# Designing an antibody Fv against a GNAT family acetyltransferase from Spirochaetota

Target sequence: MDIEIRREREDDYRKVEELTREAFWDIHFPGCDEHYLVHVLRSHPDFIPELDYVALVDGKIVGNIMYAKAFVENENGERLEVISFGPVSVLPSYQHKGVGTSLIQHSLRQAMNMGHKVVVIYGHPYNYCKYGFVGAKSLNISDENGRFPYSMLAIEIQKGFLNDHKWKFIPSRVYELDAAESEKFDKTFPKKEKGFKPSQEEFRIACHAYVE

Starting Fv, numbered sequentially along each chain: VH: DVQLQESGPSLVKPSQTLSLTCSVTGDSMTNHHDSWIRKFPGNRLEYMGYVFYSGVTGYNPSLKSRISITRDTSKNQYYLDLNSVTTEDTATYYCANGSMAYWGQGTLVTVSA VL: DIVLTQSPATLSVTPGNSVSLSCRASQSIEEELHWYQQKSHESPRLLIKYATERFSGIPSRFSGSGSGTDFTLSINSVETEDFGMYFCQQLFVKLKTFGGGTKLEIK

The predicted pose of the binder on its target:
């Protein structure tokens, strides 16, 4: 299966929102809001358009990855610019066939070429450690409250910038979505039934899990 | 298919504000932002600026102190205001969708005393 | 600012002959370039998107090539309805600047 990776184009915008809605529907909670995140991310000042990629198979858009700027702040109040990706979406019928791997590996290579130093994300370790991500605690990166979320992962794409400091991750505010606006945006898509999936309970547990 | 149409005055006096409306029909809710472009008498095109559905704008630096682009999503309309016009602002004004594939028919605005 | 320089400014051609129009960007814009045709008293018509992709309904005699900084619009066997202005536009950044245009006229 030949996977083409290219930058998202404005002609792709709605198709990517549809793809994202399909990929995340009922995964974390009944329904989803990741298609709204994609929608607002493109106009946000933290958005990194050079790292916004789509994956194509036989001319069909089947996956997307988007990045935003963020910061880590050390104990001395010094800040280092980092980047974060999310959402990463793959159409359900194309999952587990290398599409997500292609998106992540391609975008990490480009991030390195652009001079980015550290990537910090929230995700299941099972899905990301194969790319060299480690628990953020291993790099002395905590959340804003000094705790180490189970799902918080990081990778140094350039070494020598974190050193032995203690860092707090300060994510982009773009991820603080307006629930009412997200629901209004969802109504512009065909009606889709909300339901239960076990992944919703897994997500709820993961959101309150910390490492020591 | 998206259809766009510009409307507004065809004649504006120097120092006044040029105000135009872009009305969008068809599948306009999939349009992530709208653009304004003008064509000068010498056949030069100038990208003036854009507004996203979020309300975020970007303006050509040559116009930034004079230009305002806004939207009303309930009416599916976009608005261009260009302040303190001079005869050099005489042009045909176009709106276009975010992908730049669909353009309005254009409206000629003459700035003359 | 990304500057697009189109050349030549004017191109005279006998119908039936083939031509190439040039657009050069001041920095790499990858494939993020559109080509437009504009005839007198008409709105711009999208011909080629993303350097090489012919837009729906555009005749096959139009083709685009190039990437990075150097781009070409080719018209094979120019027809009388092809005369007019041709513009390139970059979409690499949100402020989508245009080139100065090339006038295609009958020789």
């Amino acid at each position: 299966m030949d996977i083409e990776i290219r930058r998202e184009r404005e002609d792709d915008y709605r198709k990517v929102e549809e793809l994202t809605r399909e990929a995340f529907w009922d995964i974390h909670f009944p329904g989803c809001d990741e298609h709204y995140l994609v929608h607002v991310l493109r106009s946000h000042p933290d958005f990194i358009p050079e790292l916004d990629y789509v994956a194509l198979v036989d001319g069909k858009i089947v996956g997307n990855i988007m990045y935003a700027k963020a910061f880590v702040e050390n104990e001395n109040g010094e800040r280092l610019e980092v980047i974060s990706f999310g959402p990463v979406s793959v159409l359900p019928s194309y999952q587990h066939k290398g599409v997500g791997t292609s998106l992540i590996q391609h975008s990490l290579r480009q991030a390195m070429n652009m001079g980015h130093k550290v990537v910090v994300i929230y995700g299941h370790p099972y899905n990301y450690c194969k790319y060299g991500f480690v628990g953020a605690k291993s790099l002395n990166i905590s959340d804003e409250n000094g705790r180490f979320p189970y799902s918080m992962l990081a990778i140094e794409i350039q070494k020598g910038f974190l050193n032995d400091h203690k860092w707090k991750f300060i994510p982009s505010r773009v991820y603080e979505l307006d629930a009412a606006e997200s629901e209004k945006f969802d109504k512009t898509f065909p009606k889709k039934e909300k339901g239960f999936k076990p992944s919703q309970e897994e997500f709820r547990i993961a959101c309150h899990a910390y490492v020591e | 298919d998206v259809q766009l149409q510009e409307s507004g005055p065809s004649l504006v006096k120097p120092s006044q504000t040029l105000s135009l409306t872009c009305s969008v029909t068809g599948d306009s809710m999939t349009n992530h932002h709208d653009s304004w472009i003008r064509k000068f008498p010498g056949n030069r095109l100038e990208y003036m600026g854009y507004v996203f559905y979020s309300g975020v704008t970007g303006y050509n630096p040559s116009l930034k102190s004079r230009i305002s682009i806004t939207r009303d999503t309930s009416k599916n309309q976009y608005y261009l205001d260009l302040n303190s016009v001079t005869t050099e602002d005489t042009a045909t004004y176009y709106c276009a969708n975010g992908s730049m594939a669909y353009w309005g028919q254009g409206t000629l605005v003459t700035v003359s005393a | 600012d990304i500057v697009l320089t189109q050349s030549p400014a004017t191109l005279s051609v006998t119908p039936g002959n083939s031509v190439s129009l040039s657009c050069r960007a001041s920095q790499s814009i990858e494939e993020e370039l559109h080509w437009y045709q504009q005839k007198s008293h008409e709105s711009p018509r999208l011909l080629i998107k993303y350097a090489t992709e012919r837009f729906s309904g555009i005749p096959s005699r139009f083709s685009g090539s190039g990437s990075g900084t150097d781009f070409t619009l080719s018209i094979n066997s120019v027809e009388t309805e092809d005369f007019g202005m041709y513009f390139c536009q970059q979409l690499f950044v949100k402020l989508k600047t245009f080139g100065g245009g090339t006038k295609l006229e009958i020789k």

All structures and binding changes here are computed predictions, and none has been confirmed by measurement.

## Heavy F52->L + heavy S99->D

Q: Do these mutations favour or disfavour predicted binding?

A: They do neither, and the starting design remains the incumbent. Neither version settles into a reliable pose, so contacts cannot explain these CDR-H2 and CDR-H3 changes.

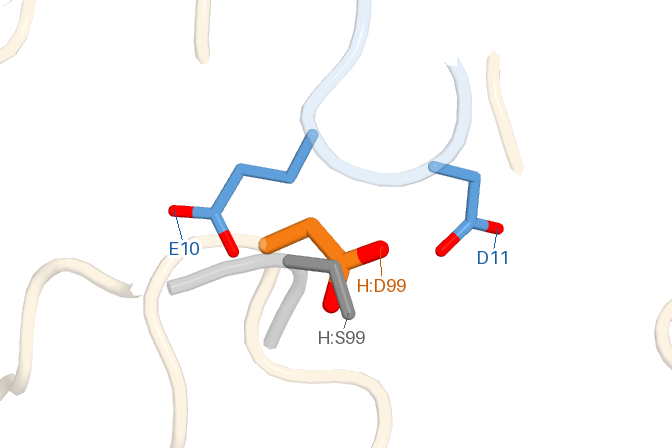
Heavy S99->D near target E10 and D11, with the old binder overlaid on the new pose (old side chain gray, new orange, target blue). Dashes in these pictures mark polar contacts in a single prediction; some don't hold up in repeat predictions, and the text doesn't count them.

## Heavy M29->I + heavy H33->N

Q: Is the target predicted to be bound less tightly after these mutations?

A: No, far more tightly, and this candidate becomes the incumbent. A credible pose emerges, with heavy N33 in CDR-H1 packing against target E10 and hydrogen-bonding to it. An amide plausibly suits that carboxylate. Heavy I29 makes no lasting contact but could shape the loop, so neither mutation earns sole credit.

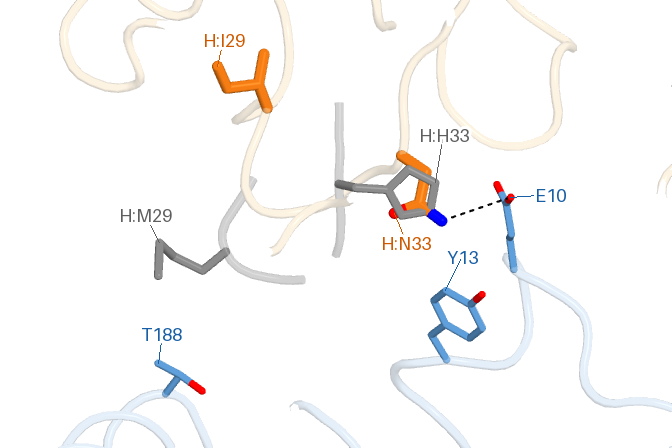
Heavy H33->N + heavy M29->I, with target E10, Y13 and T188.

## Heavy N33->M + light E30->N + light Y50->S

Q: Would this set likely compromise the binder's modelled hold?

A: Yes, severely, so the incumbent stays. Methionine still lies against target E10 but loses the hydrogen bond. Light S50 in CDR-L2 replaces aromatic packing on target R9 with a hydrogen bond, while light N30, like the glutamate, only grazes target R7. The losses apparently outweigh the gains, including a salt bridge from light E32 to target R7.

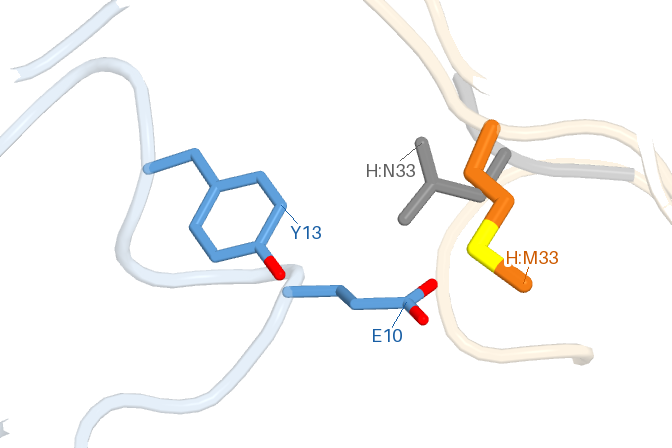
Heavy N33->M beside target E10 and Y13.

## Heavy S54->N + light V93->G + light K94->R

Q: Are these mutations expected to enhance or reduce affinity?

A: They are expected to enhance it, and all are carried forward. In CDR-L3, light K94 bonded to the backbone of target R42; arginine, with more hydrogen-bond donors, also reaches that of target H44. Heavy N54 keeps the bond to target S43, and light G93 still only brushes target E50. Light E30 gains a salt bridge to target R7 and a bond to target Y53, although light K49 loses its bridge to target D11. These added bonds may explain the gain.

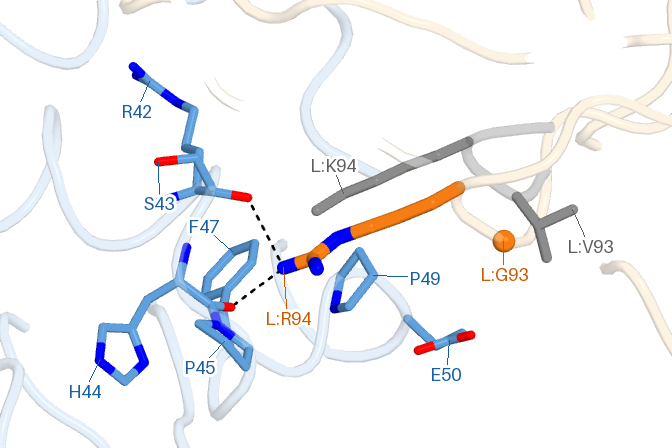
Light K94->R + light V93->G, with target R42, H44 and E50.

## Heavy G98->D + light E30->Y + light R94->G

Q: Does this combination favour or disfavour computed binding?

A: It strongly disfavours it, and the incumbent stands. No dependable pose remains. Tyrosine cannot form a salt bridge with target R7, glycine lacks the side chain that reached the target backbone, and heavy D98 may put negative charge near target E10. Any could be responsible.

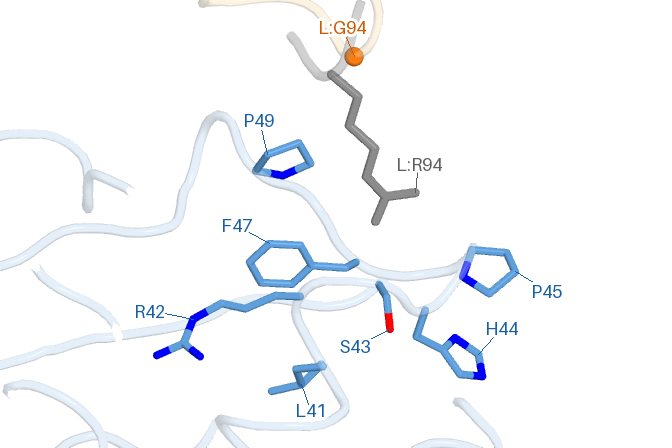
Light R94->G, with target R42, S43 and H44.

## Heavy N54->K + light Y50->V

Q: Will modelled binding be looser after this pair?

A: Yes, much looser, so both are dropped. Heavy K54 loses the bond to target S43 and merely skims target V40, while light V50 still rests on target R9. Despite new contacts elsewhere, heavy Y53 lets go of target Y13 and R42, and light E30 loses its salt bridge. Lysine may be too long for this spot.

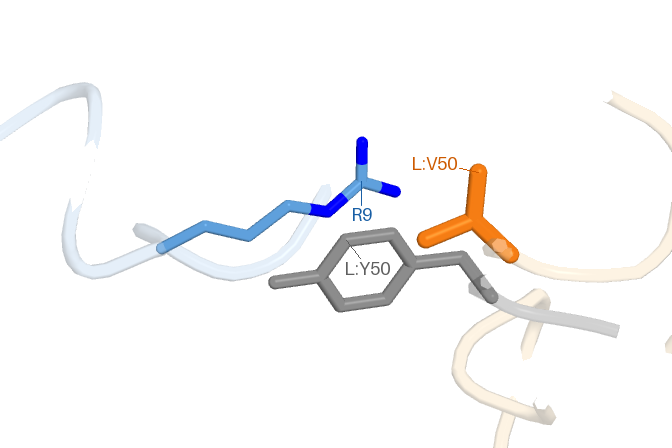
Light Y50->V beside target R9.

## Heavy N54->S + heavy V56->T + light R94->A

Q: Would these changes likely compromise the predicted hold?

A: Yes, they weaken it, and the incumbent stays. Heavy S54 and T56 preserve the bond and packing at target S43. Alanine cannot reach the backbone of target R42 and H44, making it the likeliest cause. Light E30 also loses its salt bridge, although light E32 gains one with target R9.

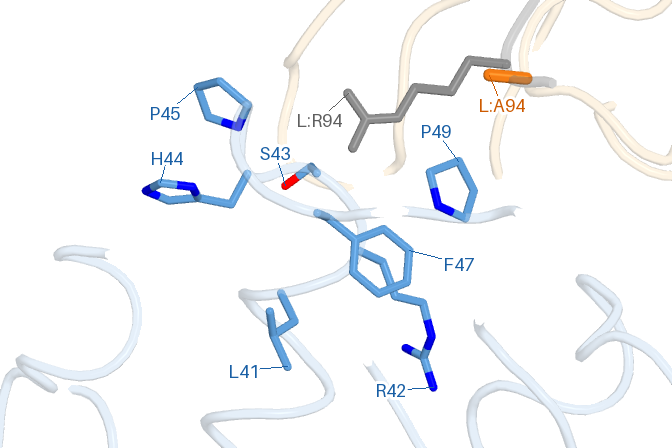
Light R94->A, with target R42, S43 and H44.

## Heavy N33->Y + heavy F52->P + light R94->K

Q: Is this candidate expected to gain or lose affinity?

A: It is expected to lose a great deal and is discarded. Its pose is uncertain. An earlier incumbent tolerated light K94, so suspicion falls more on the heavy chain: tyrosine may crowd target E10, and proline removes the ring that lay against target R42 and S43.

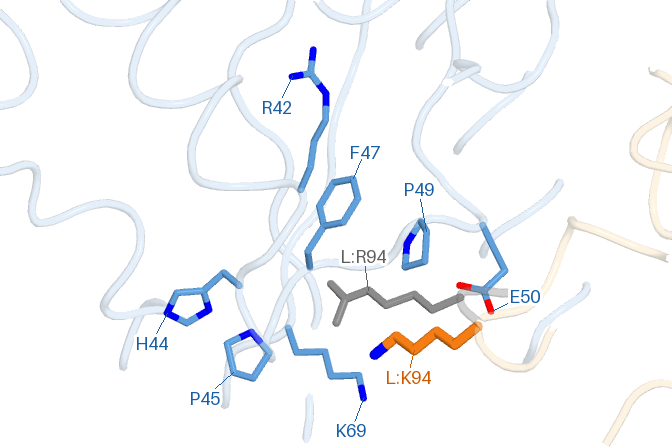
Light R94->K, with target R42, H44 and F47.

## Heavy V56->T + light L91->N + light G93->R

Q: Do these mutations help or hinder predicted binding?

A: They hinder it greatly, leaving the incumbent in place. Heavy T56 still packs on target S43, and light N91 still grazes target R7. Light R93 gains a salt bridge to target E50, but light E30 loses its own, light R94 releases target H44, and heavy N33 trades its side-chain bond to target E10 for a backbone one. The new charge pair may come at the cost of neighbouring contacts.

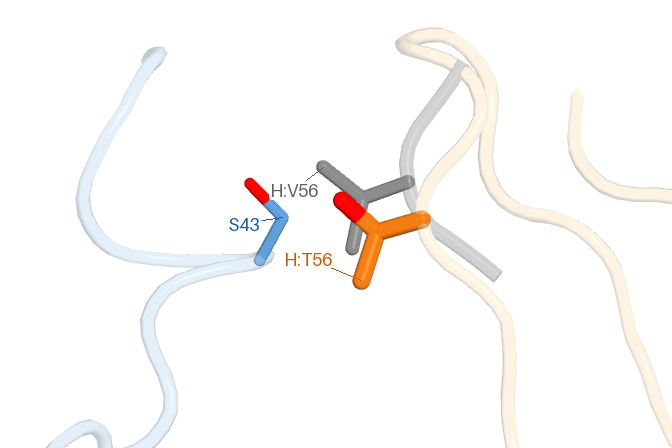
Heavy V56->T beside target S43.

## Heavy F52->V + heavy G98->S + light E30->D

Q: Is the target predicted to be held less tightly after these changes?

A: Yes, far less, and none is kept. With no trustworthy pose, the cause is open. Aspartate keeps the charge but may fall short of target R7 and Y53, valine offers less surface to target R42 and S43, and serine adds bulk near target E10.

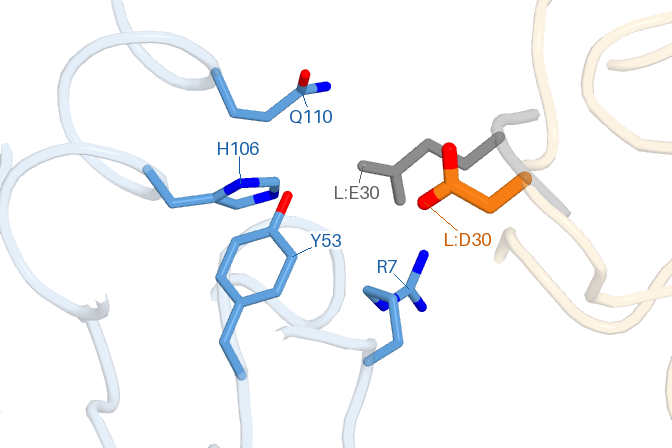
Light E30->D, with target R7 and Y53.

## Heavy N33->D + light G93->S + light K96->Q

Q: Would this set likely compromise the computed hold?

A: Yes, badly, so the incumbent remains. The model finds no convincing pose. Heavy D33 may repel target E10 just as glutamine removes light K96's salt bridge to it. The effect of light S93, near target E50, cannot be separated out.

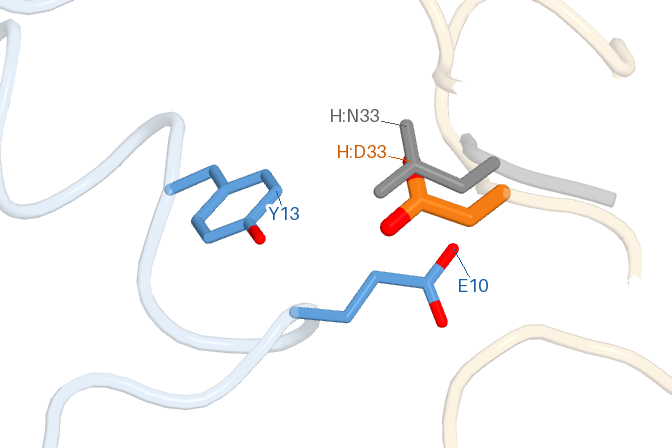
Heavy N33->D beside target E10 and Y13.

## Heavy F52->L + light R94->F

Q: Is this pair expected to be affinity-enhancing or affinity-reducing?

A: It is expected to be sharply reducing and is set aside. The pose becomes unreliable. Phenylalanine's ring cannot replace arginine's bonds to the target backbone, and leucine may fit target R42 and S43 less well than a flat ring.

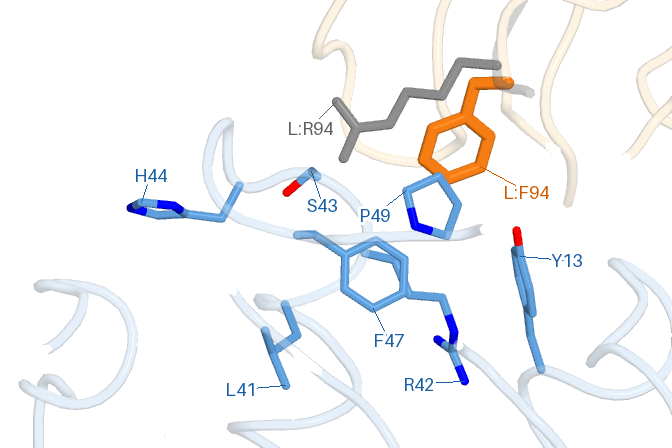
Light R94->F, with target R42, H44 and F47.

## Heavy D34->W + heavy V56->A + heavy G58->Y

Q: Does this combination favour or disfavour modelled binding?

A: It favours it, giving a new incumbent. Heavy positions 34 and 58 make no lasting target contact before or after, and heavy A56 only brushes target S43, where valine packed. Light R94 shifts its backbone bond from target R42 to F47 and packs on target P49. Heavy N33 now bonds to target E10 through its backbone, and light K96 loses its salt bridge. The mutated residues' own contacts do not explain the gain, which may come from reshaped loops.

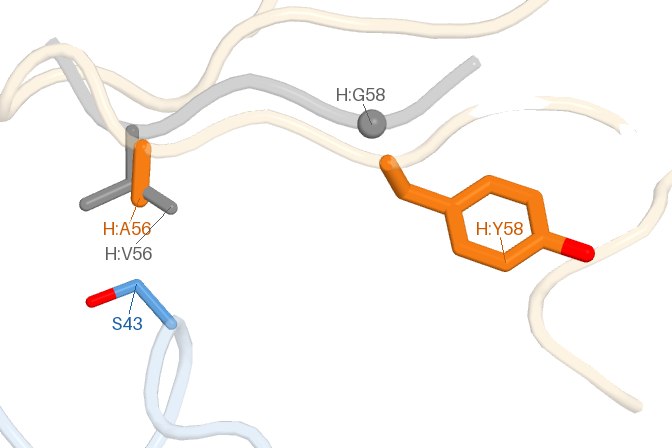
Heavy V56->A + heavy G58->Y, with target S43.

## Light E30->K + light Y50->R + light R94->L

Q: Will predicted binding be looser after these mutations?

A: Yes, far looser, so the incumbent holds. No clear pose survives. Light K30 and R50 probably bring positive charge up against target R7 and R9, while leucine cannot reproduce the bonds to the backbone of target H44 and F47.

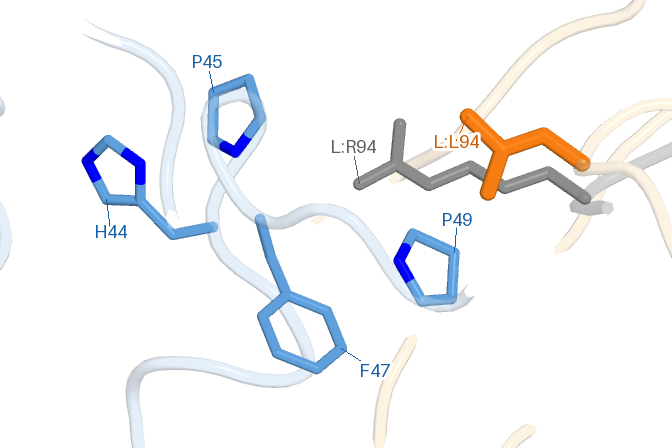
Light R94->L, with target H44, F47 and P49.

## What this target wants from a binder

The best design is the last incumbent, predicted to bind far better than the start: VH: DVQLQESGPSLVKPSQTLSLTCSVTGDSITNHNWSWIRKFPGNRLEYMGYVFYNGATYYNPSLKSRISITRDTSKNQYYLDLNSVTTEDTATYYCANGSMAYWGQGTLVTVSA VL: DIVLTQSPATLSVTPGNSVSLSCRASQSIEEELHWYQQKSHESPRLLIKYATERFSGIPSRFSGSGSGTDFTLSINSVETEDFGMYFCQQLFGRLKTFGGGTKLEIK

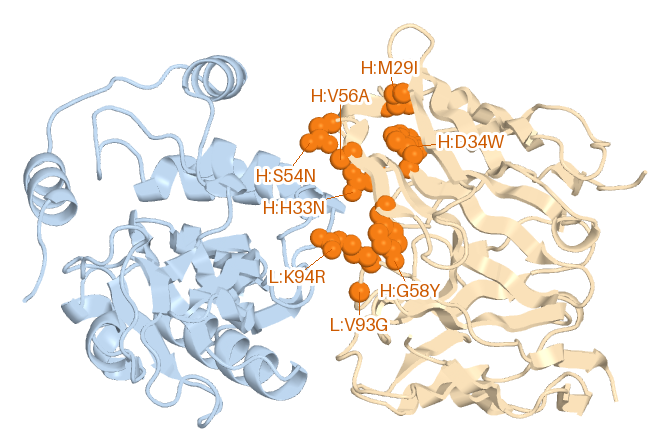
The whole final complex, target pale blue and binder pale orange, with side chains that differ from the start as orange spheres.

Because the mutations came in groups, individual preferences are inferences. On the light chain, the predictions favour glutamates at 30 and 53 to pair with target R7 and R9, with light E32, Y50 and F92 also contacting those arginines. They favour arginine at light 94, bonding to the backbone of target H44 and F47 and resting on P49.

On the heavy chain, they favour a compact, neutral amide at 33 against target E10. Aromatic rings at heavy 52 and 53 together cover target Y13, H39, R42 and S43, and a short polar side chain at heavy 54 bonds to target S43. Heavy I29, W34, A56 and Y58 and light G93 accompany predicted gains with little direct contact.

The predictions argue against positive charge facing target R7 and R9, acid or bulk near target E10, removing the rings at heavy 52 or light 50, and nonpolar residues at light 94. A new salt bridge is not enough when nearby contacts are lost.